# Designing a minibinder against a DUF7336 domain-containing protein

The target is a DUF7336 domain-containing protein.

Target sequence: MDVFLLWHVHHAGPDHRDTDGELSWDEADGDDVKILGVYSTEERARERIARARELPGFSDEPDCFLIAASVVDDDQWTEGFVTVTD

Starting binder: SELKKQMKAIARQARLNGMISYKQYKLIKEAIKAAFDGDGDVDKNDPKFKIALIQLKQIVDYYLKNGGYKKLGYTKEEIKKLRDAVQALLEAQ

All structures and effects on binding described here are computed predictions, not laboratory measurements.

## Candidate 1: K71L

Is the K71L variant a stronger or weaker binder than the starting design?

Prediction: Neither, about on par with it.

In binder helix 4, Lys71 forms a salt bridge with target Asp2 and rests against target Phe4 and Ala69. Leucine gives up the bridge and the Phe4 contact, while binder Gln13 gains hydrogen bonds to the target backbone, perhaps compensating. The mutation is not kept.

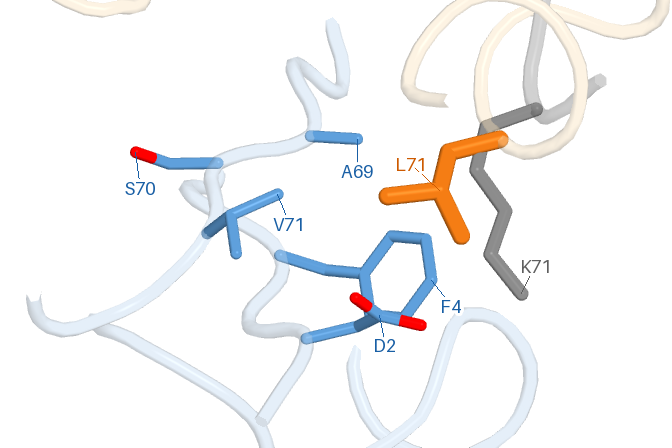
K71L near target Asp2, Phe4 and Ala69, with the old side chain gray, the new one orange and target residues blue. Only one of the repeated predictions is pictured each time, with dashes for its possible hydrogen bonds; only those that persist from model to model count as bonds in the text.

## Candidate 2: Y25F+I51P+I54P+K71I

Is binding preserved, improved or reduced following Y25F+I51P+I54P+K71I?

Prediction: Roughly preserved.

Binder Phe25 meets target Trp25 as tyrosine did, and Ile71 trades the salt bridge for contacts with target Glu42 and Ile67. The helix 3 prolines leave little contact with target Val82 and Val84. Gains and losses may cancel, and the starting design stays.

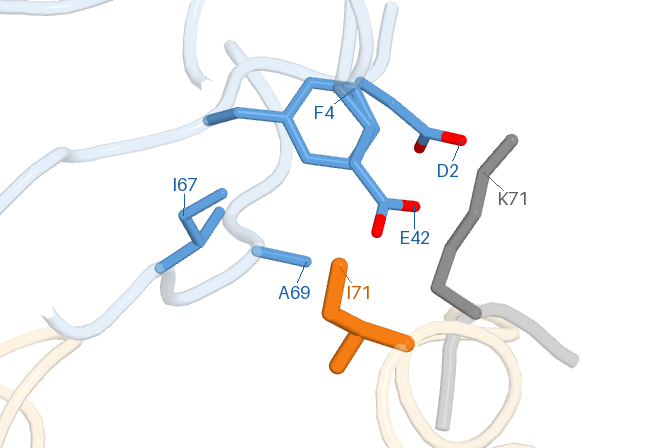
K71I near target Asp2, Phe4, Glu42, Ile67 and Ala69.

## Candidate 3: Q13N+M19Q+Y22S+Y62N

What does Q13N+M19Q+Y22S+Y62N do to affinity?

Prediction: Raises it greatly.

In binder helix 3, Asn62 keeps tyrosine's hydrogen bond to target Gln76 and adds packing and a backbone hydrogen bond at target Trp77. The binder's loop residue Gln19 also bonds to Gln76. In helix 2, Ser22 leaves target Asp26 but holds Glu27, while binder Asn13 remains peripheral. Compact polar groups may suit these target loops, though no mutation can be credited alone. All four carry forward.

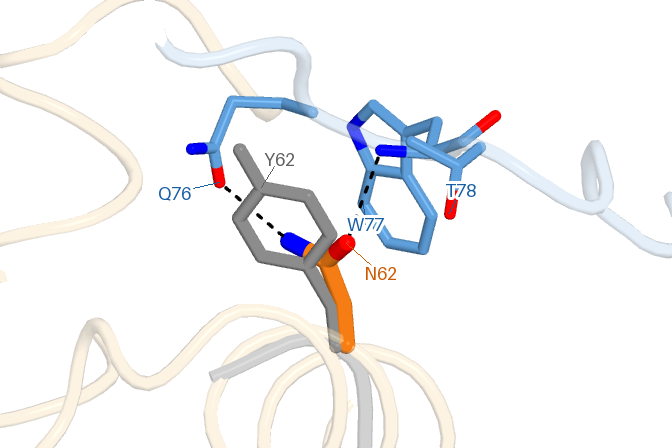
Y62N near target Gln76, Trp77 and Thr78, with the old binder laid onto the new pose.

## Candidate 4: N17I+K29I

Is the N17I+K29I variant stronger or weaker than the best design so far?

Prediction: Much weaker.

Binder Asn17, in helix 1, hydrogen-bonds to target Ala69 and Ser70; isoleucine instead lies against Ala68 and Ser70. In helix 2, replacing binder Lys29 removes a hydrogen bond to the target's Trp25 backbone. Either change could be responsible.

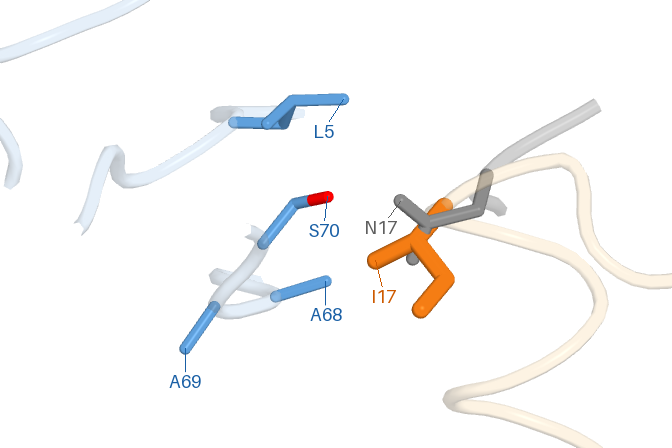
N17I near target Leu5, Ala68, Ala69 and Ser70.

## Candidate 5: S22Y+N62Y

Is binding preserved, improved or reduced following S22Y+N62Y?

Prediction: Sharply reduced.

Restoring both tyrosines yields no reliable model of the complex, so contacts cannot explain the result. It does suggest that binder Ser22, Asn62 or both contribute to the earlier gain.

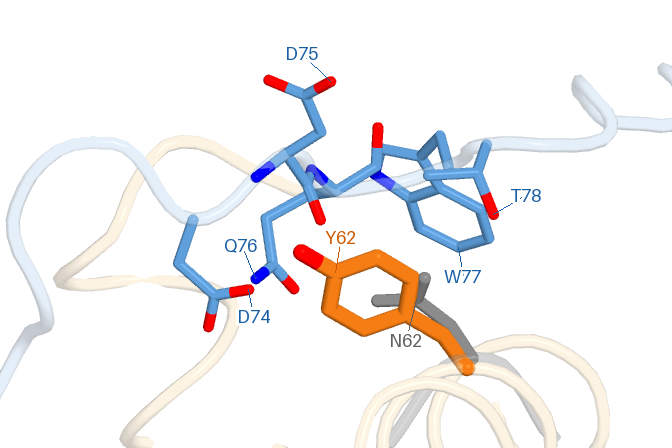
N62Y near target Gln76 and Trp77, with the variant laid onto the earlier design's pose.

## Candidate 6: N17L

What does N17L do to affinity?

Prediction: Raises it.

Binder Leu17 exchanges asparagine's hydrogen bonds for packing against target Leu5, Ala68 and Ser70. This largely nonpolar strand surface appears to suit leucine, which reaches Leu5 where isoleucine did not. N17L carries forward.

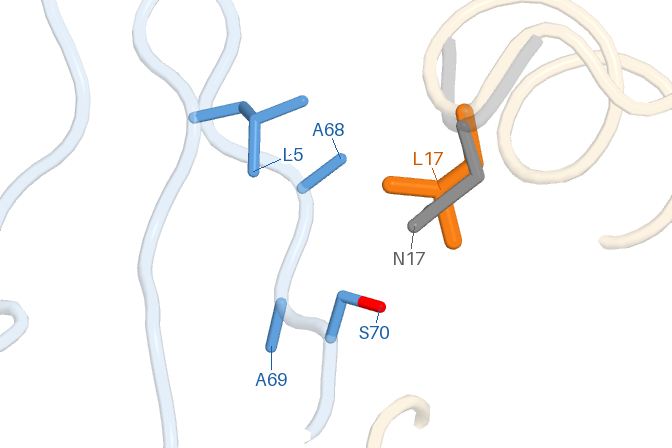
N17L near target Leu5, Ala68 and Ser70.

## Candidate 7: N66K

Does N66K make a stronger or weaker binder than the best design so far?

Prediction: Weaker.

Binder Asn66, in helix 3, only grazes the target loop from Asp75 to Thr78. Lysine settles against Thr78 without forming a salt bridge, and binder Lys71 loses contact with target Ala69. These small shifts do not clearly explain the decline.

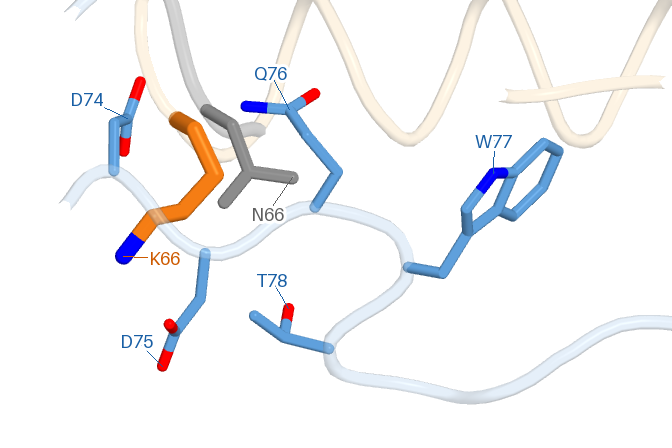
N66K beside the target loop from Asp74 to Thr78.

## Candidate 8: S22Y+I54K+K71L+T75S

Is binding preserved, improved or reduced following S22Y+I54K+K71L+T75S?

Prediction: Greatly reduced.

Binder Tyr22 regains its hydrogen bond to target Asp26, but Lys54 abandons target Val84 and Leu71 cannot pair charges with target Asp2. Binder position 75 stays off the interface. The lost packing and salt bridge may both contribute, as may tyrosine's bulk.

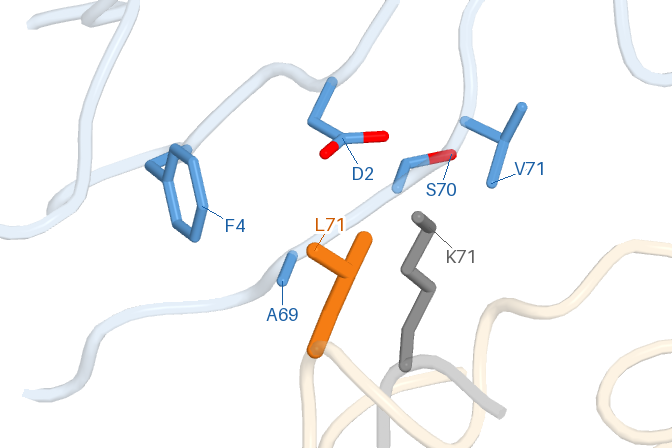
K71L near target Asp2, Ala69 and Ser70.

## Candidate 9: K4R+N13I+K29Y+N66K

What does K4R+N13I+K29Y+N66K do to affinity?

Prediction: Lowers it steeply.

Binder Arg4 preserves a salt bridge to target Asp20, and Ile13 makes no lasting contact. Binder Tyr29 bonds to target Asp18 in place of Ser24 and Trp25. Binder Lys66, unfavorable alone, again meets target Thr78, and the other changes probably deepen its cost.

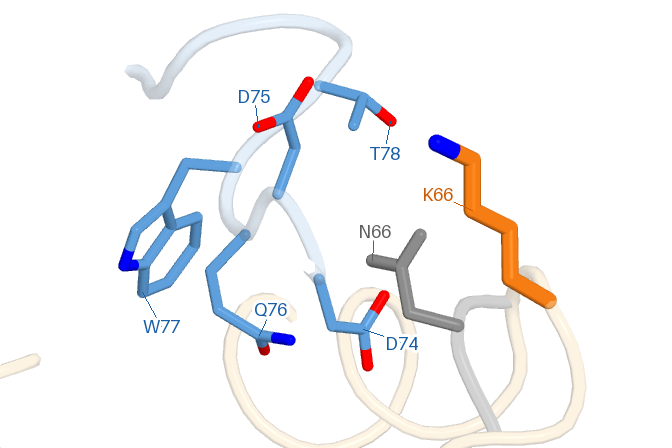
N66K near target Gln76, Trp77 and Thr78.

## Candidate 10: R12K+Q55Y

Is the R12K+Q55Y variant stronger or weaker than the best design so far?

Prediction: Stronger.

In binder helix 1, Lys12 drops arginine's salt bridge to target Glu22 but bonds to the backbone of target Leu23 and stays against Trp25. In helix 3, Tyr55 replaces an unengaged glutamine, leaning on target Val84 and hydrogen-bonding to its backbone. Either could drive the gain, and both carry forward.

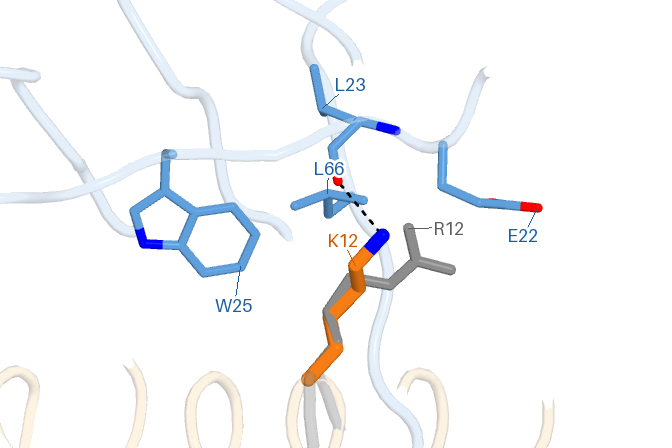
R12K near target Glu22, Leu23, Trp25 and Leu66.

## Candidate 11: K71L

Is binding preserved, improved or reduced by K71L in this design?

Prediction: Reduced.

Leucine touches target Ala69, Ser70 and Val71 but forfeits the salt bridge to Asp2. The same mutation is neutral in the starting design, so the value of that charge pair seems to depend on the surrounding interface.

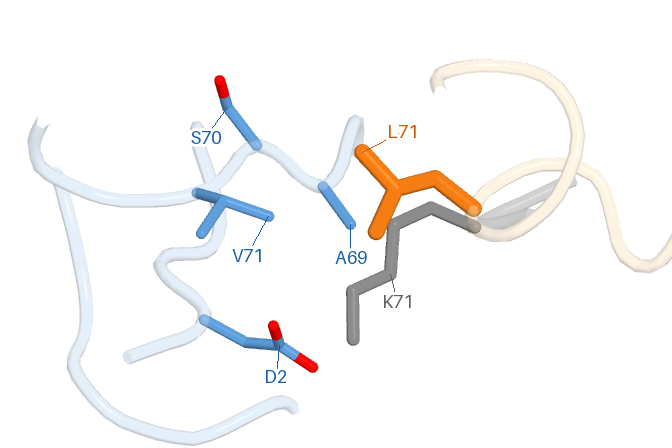
K71L near target Asp2, Ala69, Ser70 and Val71.

## Candidate 12: K8R+K12H

What does K8R+K12H do to affinity?

Prediction: Lowers it substantially.

In binder helix 1, Lys8 pairs with target Asp18 and Asp20, whereas arginine holds only Asp20. Binder His12 merely brushes target Leu23 and Trp25. Shorter and mostly uncharged, histidine may be a poor substitute for lysine here, though its effect is not isolated.

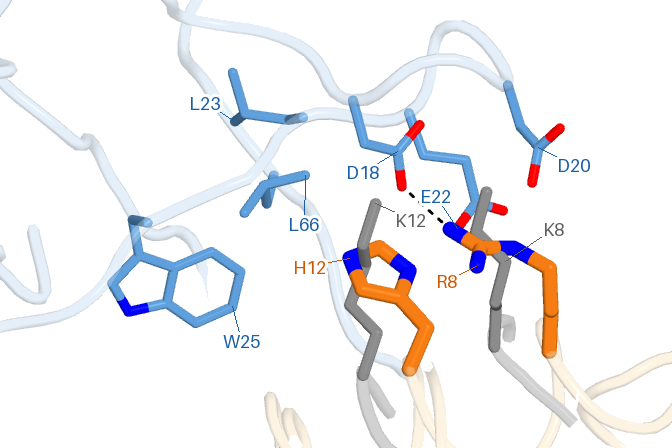
K8R+K12H near target Asp18, Asp20, Leu23 and Trp25.

## Candidate 13: Q19M

Does Q19M make a stronger or weaker binder than the best design so far?

Prediction: Weaker.

Methionine keeps the backbone hydrogen bond to target Trp77 and adds contact with Gln76. Elsewhere, binder Lys4 loses target Asp20, and Leu17 loses target Leu5 and Ala68. This loop residue may therefore influence how helix 1 sits.

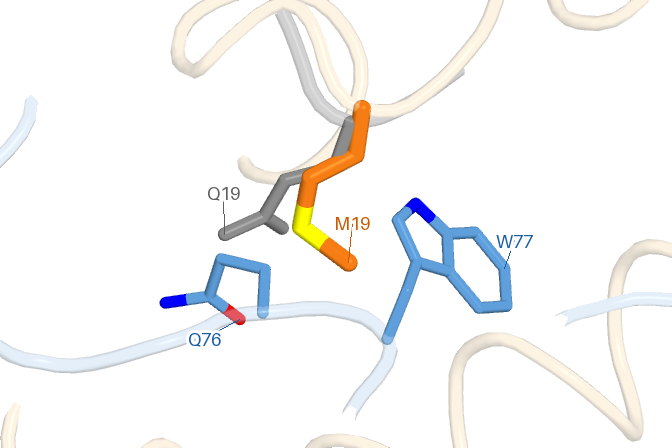
Q19M near target Gln76 and Trp77.

## Candidate 14: K12R+S22Y+N62Y+K71F

Is binding preserved, improved or reduced following K12R+S22Y+N62Y+K71F?

Prediction: Heavily reduced.

Binder Arg12 recovers target Glu22, and Tyr22 bonds to target Asp26. However, Tyr62 lets go of target Trp77, Phe71 lacks the bridge to target Asp2, and binder Tyr55 leaves target Val84. The losses apparently outweigh the gains.

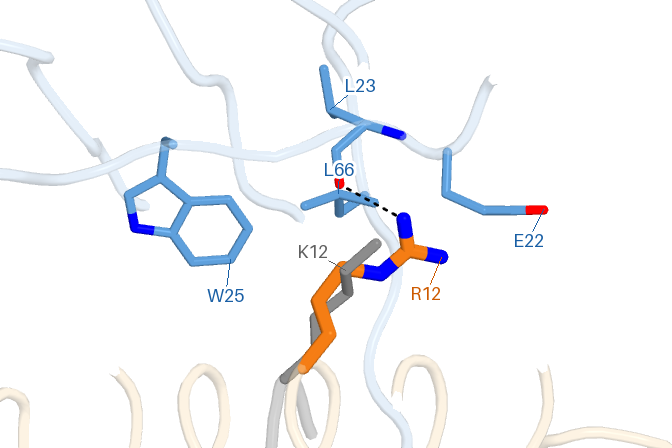
K12R near target Glu22, Leu23, Trp25 and Leu66.

## Candidate 15: K4E+L16E

What does K4E+L16E do to affinity?

Prediction: Lowers it sharply.

Binder Leu16, in helix 1, nestles among target Trp7, Trp25, Leu66 and Ala68. Glutamate retains only Leu66, probably because burying a charge there is costly. The charge reversal at binder position 4 also removes the bridge to target Asp20.

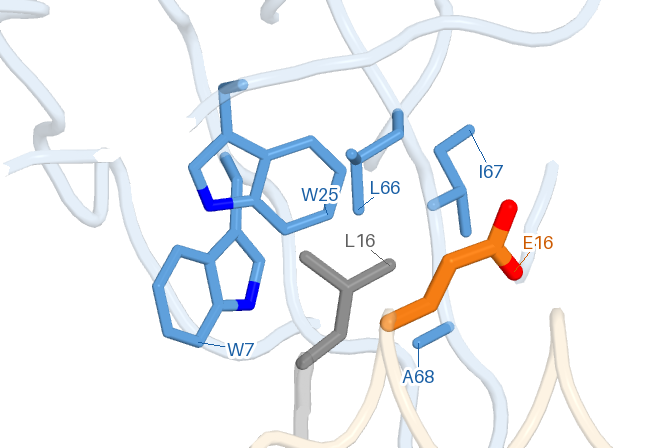
L16E near target Trp7, Trp25, Leu66 and Ala68.

## Candidate 16: L16G+N66L

Is the L16G+N66L variant stronger or weaker than the best design so far?

Prediction: Far weaker.

Binder Gly16 keeps the backbone hydrogen bond to target Trp7 but has no side chain to fill the hydrophobic pocket. Binder Leu66 loses asparagine's hydrogen bond to target Thr78. The emptied pocket is a plausible cause, though the two effects cannot be separated.

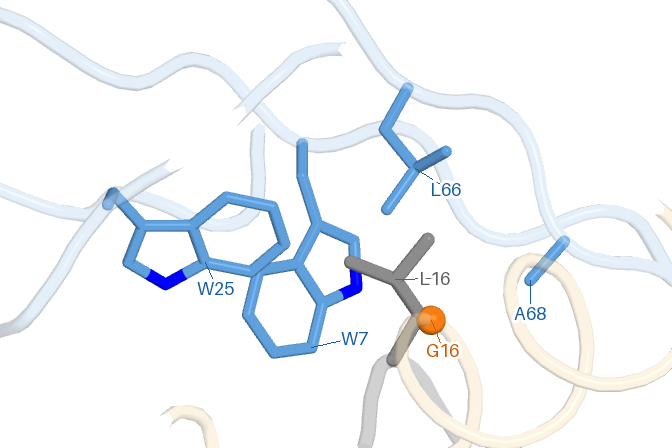
L16G near target Trp7, Trp25, Leu66 and Ala68.

## Candidate 17: L17F

Is binding preserved, improved or reduced following L17F?

Prediction: Greatly reduced.

Phenylalanine keeps leucine's partners and adds target Trp7. Yet binder Leu16 loses target Ala68, Gln19 loses its backbone bond to target Trp77, and Lys4 parts from target Asp20. The ring may be too bulky to let the binder seat fully.

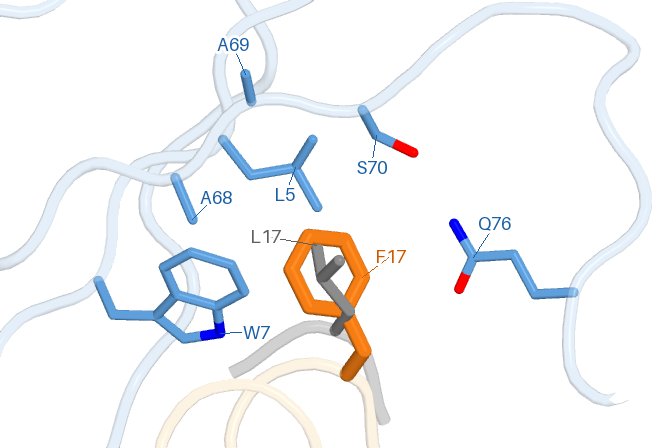
L17F near target Leu5, Trp7, Ala68 and Ser70.

## Candidate 18: K8L+K12R+L16Q+N45D

What does K8L+K12R+L16Q+N45D do to affinity?

Prediction: Lowers it greatly.

Binder Leu8 surrenders the bridges to target Asp18 and Asp20, and polar Gln16 touches only target Leu66. Binder Arg12 pairs with target Glu22, apparently too little to compensate, while loop residue Asp45 stays off the interface.

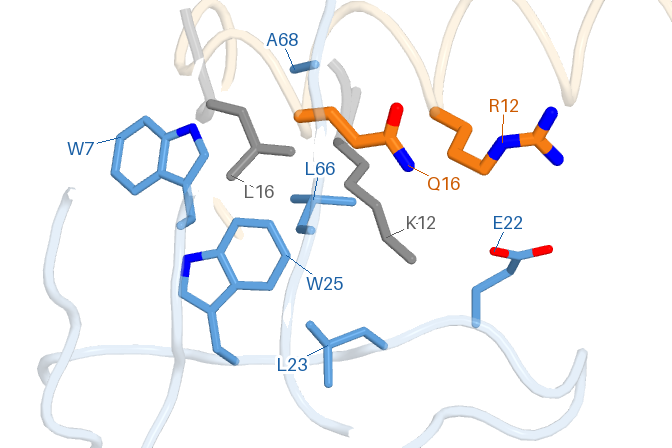
L16Q+K12R near target Trp7, Glu22, Trp25 and Leu66.

## What this target wants from a binder

The best design overall is candidate 10, which is predicted to bind far better than the start. It carries R12K+Q13N+N17L+M19Q+Y22S+Q55Y+Y62N.

Final binder: SELKKQMKAIAKNARLLGQISSKQYKLIKEAIKAAFDGDGDVDKNDPKFKIALIYLKQIVDNYLKNGGYKKLGYTKEEIKKLRDAVQALLEAQ

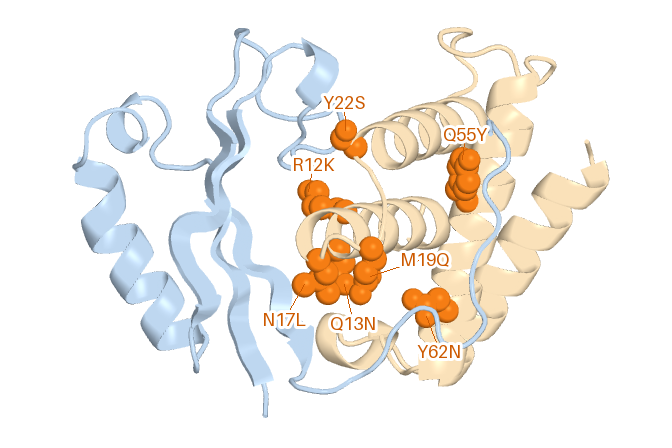
The final complex, with the target pale blue, the binder pale orange and side chains that differ from the start as orange spheres.

The predictions favor leucines at binder positions 16 and 17, covering the target's hydrophobic patch of Leu5, Trp7, Trp25, Leu66 and Ala68. Around it, they favor positive side chains facing acidic ones: Lys4 and Lys8 at the target's Asp18 to Asp20 loop, and Lys71 at target Asp2. Binder Arg15, Lys26 and Lys65 form similar pairs but are never varied.

Along the target's loops, the favored combination is small Ser22 beside target Glu27, with neutral polar Gln19, Asn62 and Asn66 bonding to target Gln76 through Thr78. Binder Lys12 and Tyr55, favored as a pair, combine packing with hydrogen bonds to the target backbone.

The predictions argue against phenylalanine at binder position 17, methionine at 19, lysine at 66 and, in the final design, leucine at 71. Combined mutations also warn against glycine or polar residues at 16, replacing Lys8 or Lys29, and restoring the tyrosines at 22 and 62.